# Designing a minibinder for a DUF5318 domain-containing protein

A tryptophan in a strand, with tyrosines for neighbours, is the most distinctive residue of this site on the DUF5318 domain-containing protein. The binder is a helical miniprotein of 66 residues. All structures and binding effects described here are computed, and none is measured.

Target sequence: MSARSRTSLRGSAHGVHTGSTYSDVVRNQRQVVDYALQRRALLAEVYSGRVGTMDVCDASPYLLRAAKFHGQSTDSSCPVCRREALAQVSWVYGDELKHVAGSARAPDELDRMAGLFGEFTVYVVEVCRSCSWNHLVQSYVLGTGETQPRSRRTAGQ

Starting binder: QKKERKKFKKILKKLKKEIKEEIKKNGGDFSYSDAIERVLERLSEEPGRYLSVRILWELIEFVAQQ

Co-folded model of the target and the binder:
Amino acid sequence: MSARSRTSLRGSAHGVHTGSTYSDVVRNQRQVVDYALQRRALLAEVYSGRVGTMDVCDASPYLLRAAKFHGQSTDSSCPVCRREALAQVSWVYGDELKHVAGSARAPDELDRMAGLFGEFTVYVVEVCRSCSWNHLVQSYVLGTGETQPRSRRTAGQ
Amino acid sequence: QKKERKKFKKILKKLKKEIKEEIKKNGGDFSYSDAIERVLERLSEEPGRYLSVRILWELIEFVAQQ
């Protein structure tokens, strides 16, 4: 199999938005970590009174701003205050990202970045803009993969 | 709240120091992504510790300043 570009992300070329959530299945996401068990365990401690709401409703002003300007609305209500739907913010990190590392990105931006960088990590965080609840949802790796193995499996060599 | 914030600041200070030292030792081979993964692995072993989310954002801001 010598075709490297057989699965180019045409969605990014056409700007198709509907592919962003679907791209979790279509794009080659690696090293997926799901934080649902940790979230459930923490909420059990909050509901039992062992952890105070002030200790978990502590989103920083930076995260709250990111949720406002770069967040994606969800259908899920905040599990603590129940007054507002959660927003999700995706943060990107990677050694190839240079100055864009540590920034919040919308799904269409993630699609574009996945075609530009060899490897970077996405951290998805849920945020309540009302009470400041926040928690990791998942993390995963994206990218072209061209730099990951450095196997040099080029056509000539 | 004061006890938790003091504990959080101490943990974060230690982690930032470790990251700076690793960068110096490795001459830039130490990646910021690896540092964040190491922190998240440590914090995942303590589910129900709200500090993991705070530490992630503090590290994100710290890394962005380097």

Each round makes one or two edits to the template, meaning the best design so far. Edits are always to the binder.

## The binder's helices 2 and 3 and the loop between them

What do V53N and V63Y do to affinity for the target? Both valines lie in helix 3, and their partners are unknown because the starting binder cannot be placed reliably on the target. The pair lowers predicted affinity, and the starting design remains the template.

The edited binder has no dependable placement either, so contacts cannot explain the decline, and neither edit can be blamed alone.

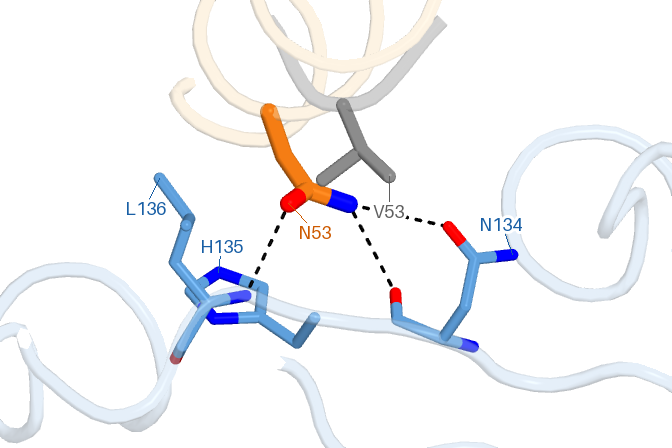
V53N near target N134, H135 and L136, with the old side chain in gray, the new one in orange and target residues in blue. The close-ups each come from a single predicted structure, whose polar contacts are dashed; the text goes by what most predictions agree on, which may be fewer bonds.

Does S33A improve or worsen binding? This edit removes a hydroxyl from a helix 2 serine with no assignable partner. It does neither, looking about neutral in the prediction, and is not kept.

The binder's position is still uncertain, so the round says little about what this side chain could do in a formed interface.

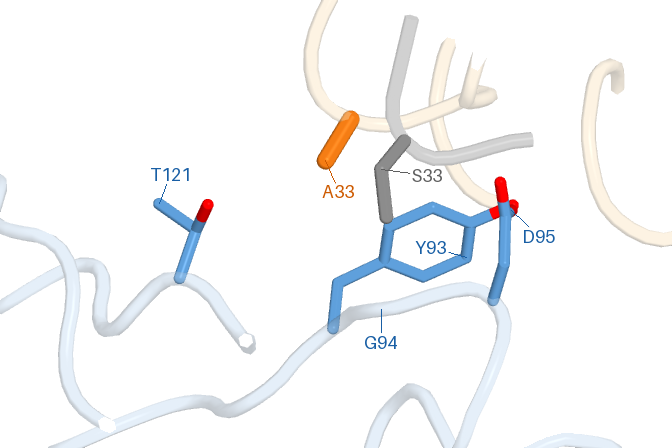
S33A with target Y93, G94, D95 and T121.

Suppose S44L were present, putting a hydrophobic side chain in place of another helix 2 serine with unknown contacts. Would the binder be poorer? No, it is predicted to be about as good as before, and the template keeps S44.

The added nonpolar surface brings no settled binding mode.

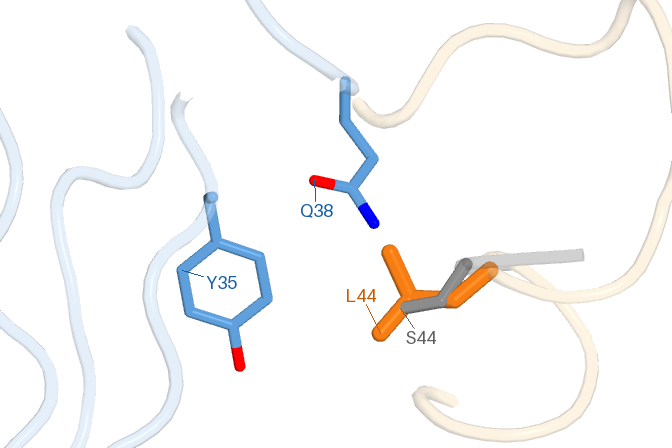
S44L with target Y35 and Q38.

Should we expect R54Y to boost binding? It puts an aromatic ring in place of a helix 3 arginine whose partners cannot be identified. No, expect a decline, so R54 stays.

Losing the charge or reach of arginine may matter, but neither design is placed well enough to show it.

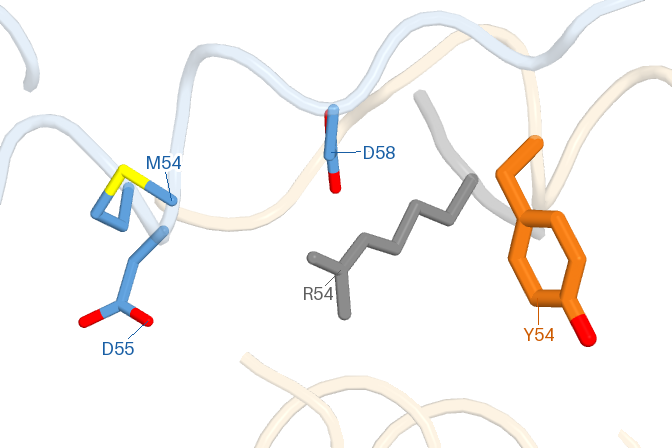
R54Y with target M54, D55 and D58.

Does G48S make this a better binder? G48 sits in the loop leading into helix 3 and has no known target contact. Yes, by prediction it does, and the edited design becomes the template.

The binder now takes a well-defined position, although S48 itself makes no lasting contact with the target. The benefit is probably indirect: serine allows fewer backbone conformations than glycine and may help the loop orient helix 3.

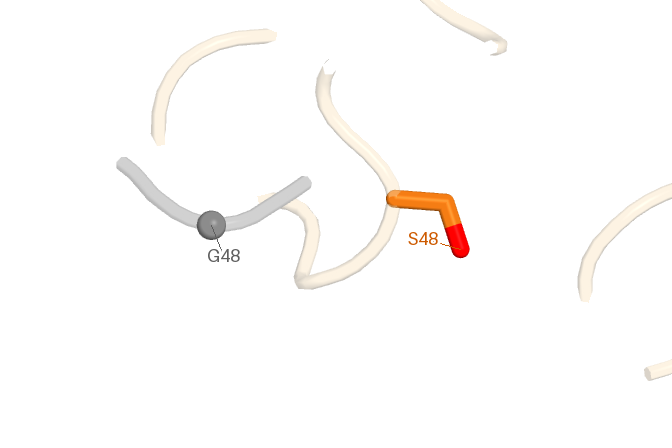
G48S, with the old binder laid onto the new pose and no target residue near enough to draw.

## Around the target's strands

What does E61F do to affinity? In helix 3, E61 hydrogen-bonds to target S60 and rests against target Y62. Predicted affinity is essentially unchanged, and the template keeps E61.

The phenylalanine meets target Y62, L63 and W91 but cannot bond to S60. The extra hydrophobic contact may roughly repay the lost polar one.

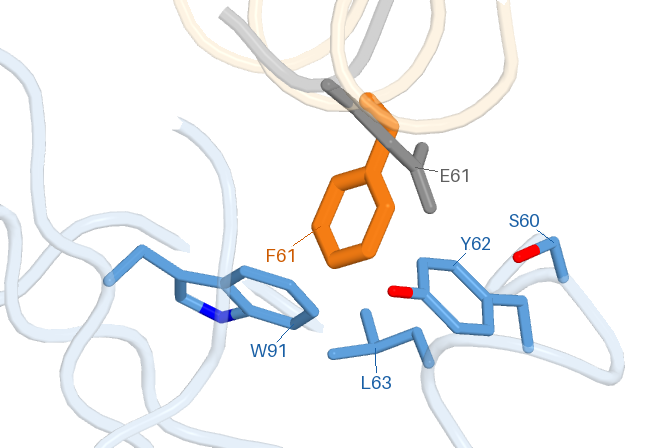
E61F with target S60, Y62, L63 and W91.

Does V53N, on its own this time, improve or worsen binding? In the current template, V53 nestles among target Y35, Q38 and L136. The edit worsens predicted binding and is dropped.

With asparagine here, the binder loses its defined position. A patch lined by a ring and a leucine probably suits valine better than an amide, which must shed water to be buried and needs hydrogen-bond partners in return.

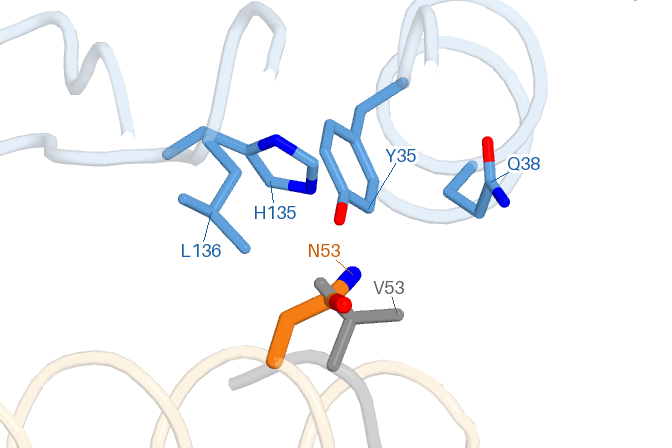
V53N with target Y35, Q38, H135 and L136.

Suppose I36M and R54M were present. Would the binder be poorer? I36, in helix 2, only grazes target Y93 and Y123. Binder R54 lies against target L42, forms a salt bridge with D58, and hydrogen-bonds to both the backbone and side chain of N134. Yes, the prediction is a far poorer binder, and neither edit is kept.

No reliable placement remains. Methionine can mimic the nonpolar stem of arginine but not its charged, hydrogen-bonding tip, which makes R54M the likelier cause, though I36M may contribute.

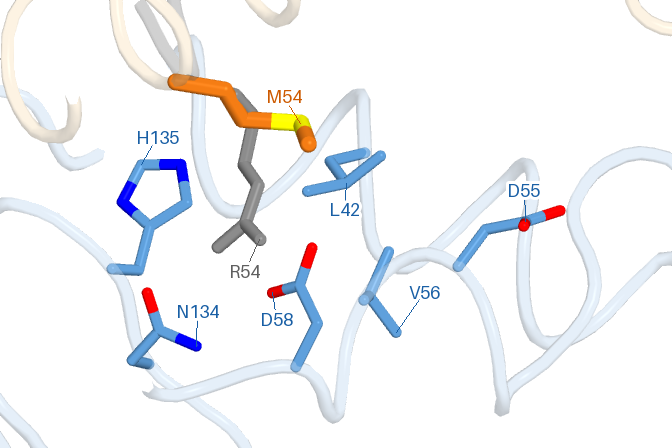
R54M with target L42, D55, V56, D58, N134 and H135.

Should we expect a boost from I36T with R49H? I36 has its light contact with target Y93 and Y123, while R49, at the start of helix 3, just brushes target Q38. No, expect weaker binding, so the template stands.

The binding mode again becomes uncertain, which such faint contacts do not readily explain. Both rounds that replace I36 fare badly, so it may help support the binder's fold, but each includes a second edit.

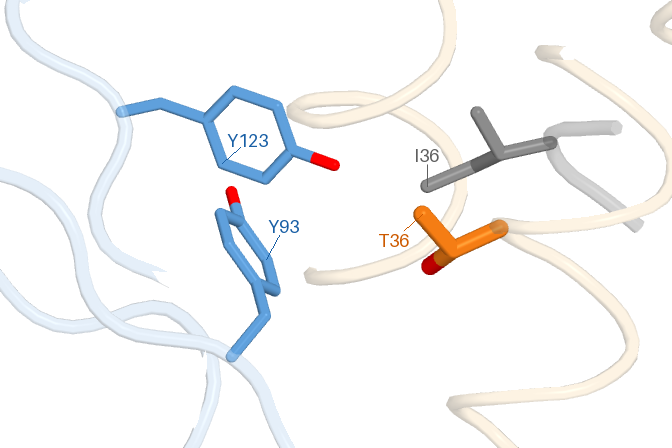
I36T with target Y93 and Y123.

Does I60L make a better binder? I60, in helix 3, leans on target Y123. Yes, modelled binding improves, and L60 joins the template.

Leucine keeps the contact with Y123 and also reaches target Y93, to which its backbone makes a hydrogen bond. The two side chains have the same size and differ in where they branch, so the gain probably comes from a closer fit against the tyrosines.

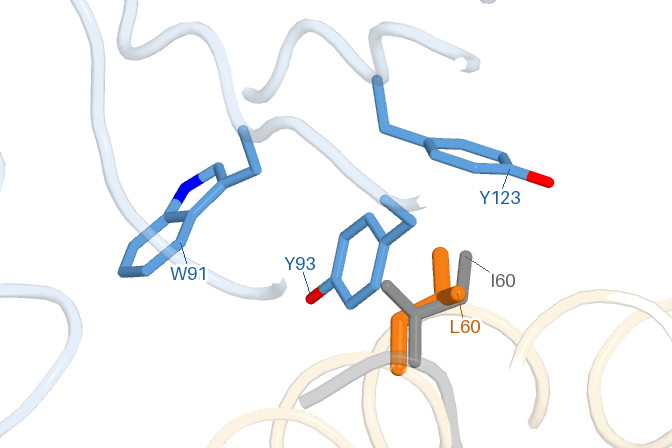
I60L with target W91, Y93 and Y123.

## The start of helix 3 and the length of helix 2

What do R49E and Y50Q together do to affinity? In this template R49 has no persistent partner, and its helix 3 neighbour Y50 lies against target L42 and E45. They raise predicted affinity greatly, and both are carried forward.

E49 hydrogen-bonds to target Q38, while Q50 fits against target Q38 and L42 and hydrogen-bonds to E45. Elsewhere, binder Y32 parts from target Y93, V53 from target H135, and R54 from the backbone of target N134. The new polar pairings with the target helix appear to outweigh those losses, though the credit cannot be divided between the edits.

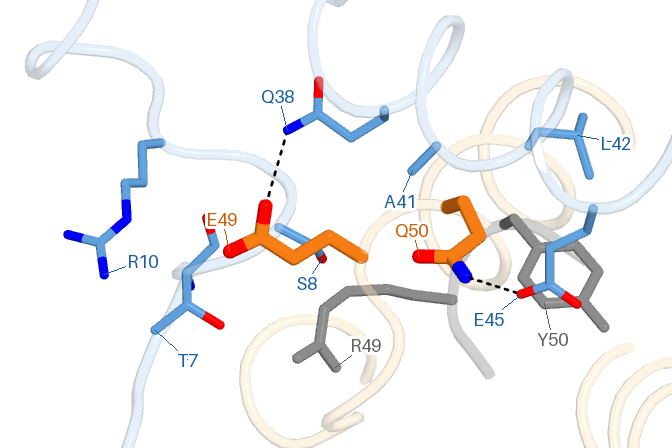
R49E and Y50Q with target T7, S8, R10, Q38, A41, L42 and E45.

Do S31W and S44N improve or worsen binding? S31, in the loop before helix 2, hydrogen-bonds to target D95, and S44 is only just in reach of target T7. They worsen predicted binding sharply, and both are discarded.

W31 touches D95 without bonding to it, N44 skims target R6, and binder E49 loses its hydrogen bond to target Q38. A small hydroxyl plausibly suits the aspartate better than a bulky ring does, but this pair does not isolate that effect.

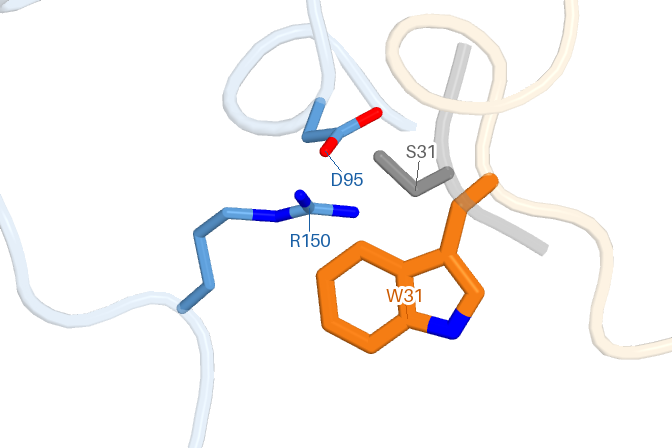
S31W with target D95 and R150.

Suppose Q50V were present. Would the binder be poorer? Q50 contacts target Q38 and L42 and hydrogen-bonds to E45. Yes, it is predicted to be poorer, and Q50 stays.

Valine retains only the contact with L42. Glutamine's length and polar tip both seem useful here: its amide bonds to E45, which valine cannot do and the earlier tyrosine does not do in the model.

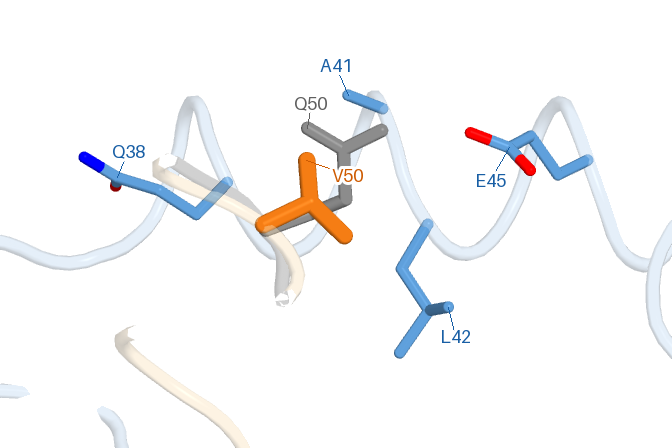
Q50V with target Q38, A41, L42 and E45.

Should we expect E49Q and Q65E to boost binding? E49 hydrogen-bonds to target Q38, and Q65, at the far end of helix 3, rests on target Y62. No, expect a steep decline, which leaves the template as it is.

The binder can no longer be placed with confidence, so there are no new contacts to read. The pair moves a negative charge from the start of the helix, where it generally stabilizes the structure, to the end, where it generally does not. That may contribute, but either edit could be responsible.

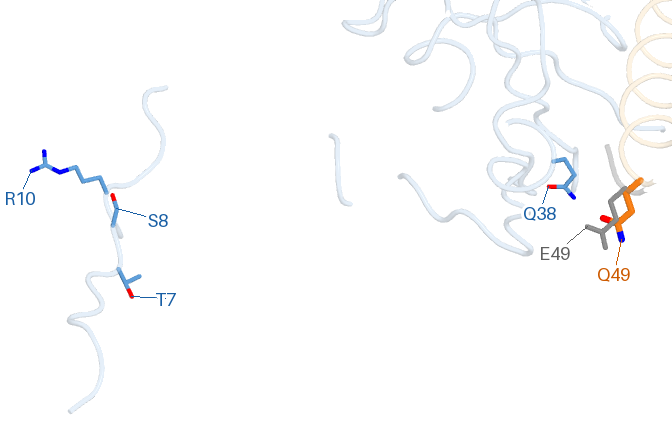
E49Q with target T7, S8, R10 and Q38.

Do S33D and L51Y make a better binder? S33 hydrogen-bonds to target D95 through both backbone and side chain, while L51, in helix 3, has no regular target contact. Yes, predicted binding improves, and both enter the template.

Y51 lies against target L42 and E45 and hydrogen-bonds to E45. D33 sits against target G94 and D95, keeps its backbone bond to D95 and bonds to that residue's backbone, though it brings two negative charges close. Binder R5 trades a salt bridge with target D55 for a bond to the backbone of target R50. Binder R54 leaves the backbone of target D55 for those of V56 and N134. The new tyrosine contact is an appealing explanation, but whether D33 helps or is merely tolerated is unresolved.

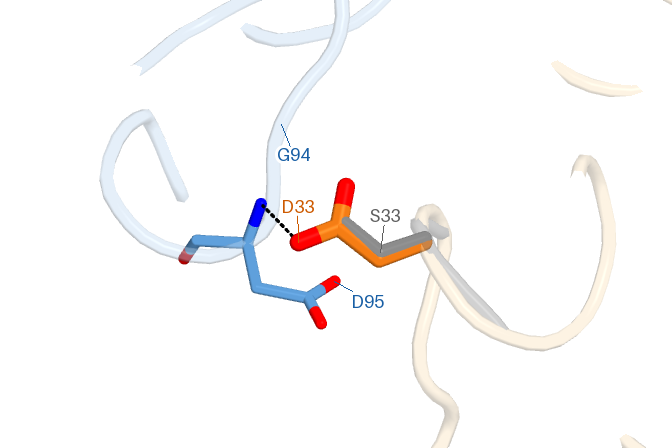
S33D with target G94 and D95.

What does L40K do to affinity? L40, in helix 2, makes only glancing contact with target Y123. Computed affinity stays about the same, and the template keeps L40.

The lysine lies along Y123 and hydrogen-bonds to it, and binder D34 gains a salt bridge with target R150. These additions bring no clear benefit, perhaps because restraining and desolvating a lysine costs about as much as they return.

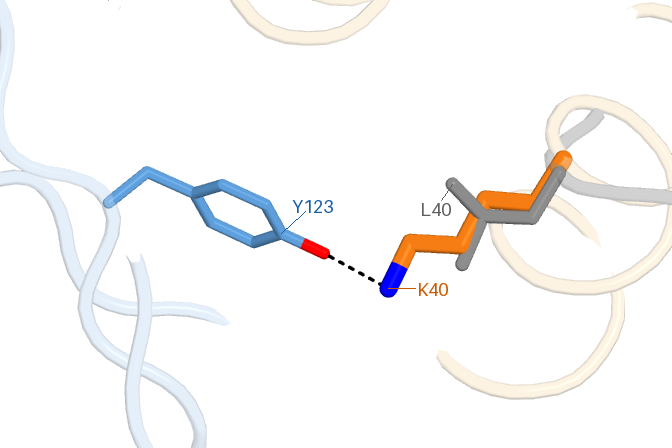
L40K with target Y123.

## The whole interface

The best design carries S33D, G48S, R49E, Y50Q, L51Y and I60L. It has a confidently modelled interface and is predicted to bind far better than the start.

Final binder: QKKERKKFKKILKKLKKEIKEEIKKNGGDFSYDDAIERVLERLSEEPSEQYSVRILWELLEFVAQQ

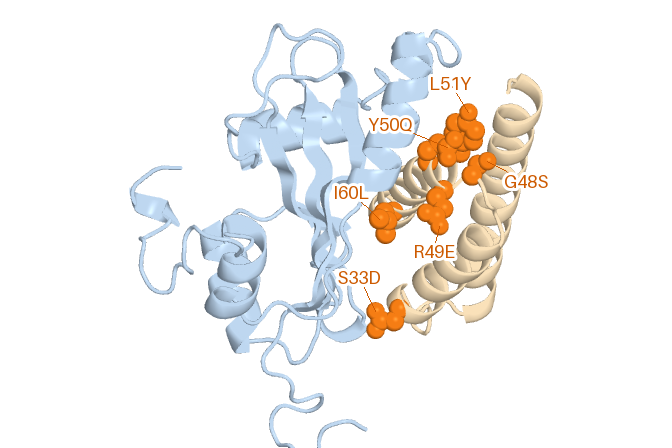
The final complex, with the target in pale blue, the binder in pale orange and the side chains that differ from the start as orange spheres.

The predictions favor an interface carried mainly by helix 3, with serine rather than glycine at loop position 48 just ahead of it. Its centre is hydrophobic. Binder V53 and L56 meet target Y35 and L136, and binder W57 sits among target L63, W91, V125 and L136, although positions 56 and 57 are untested. At 60, leucine is preferred to isoleucine against target Y93 and Y123.

Around this centre, the predictions favor side chains that can hydrogen-bond. Binder E49, Q50 and Y51 engage the target helix bearing Q38 and E45, and a long, positive R54 reaches target D58 and nearby backbone. Binder S31 and the start of helix 2 hold target D95.

The edits to avoid, as modelled, are a polar amide at 53 and a short nonpolar side chain at 50. Replacing R54 also looks costly, as do changes to S31, I36 and E49, though those three are tested only in pairs. Extra contacts at 40 and 61 bring no predicted gain, so each new contact needs weighing against what the edit gives up.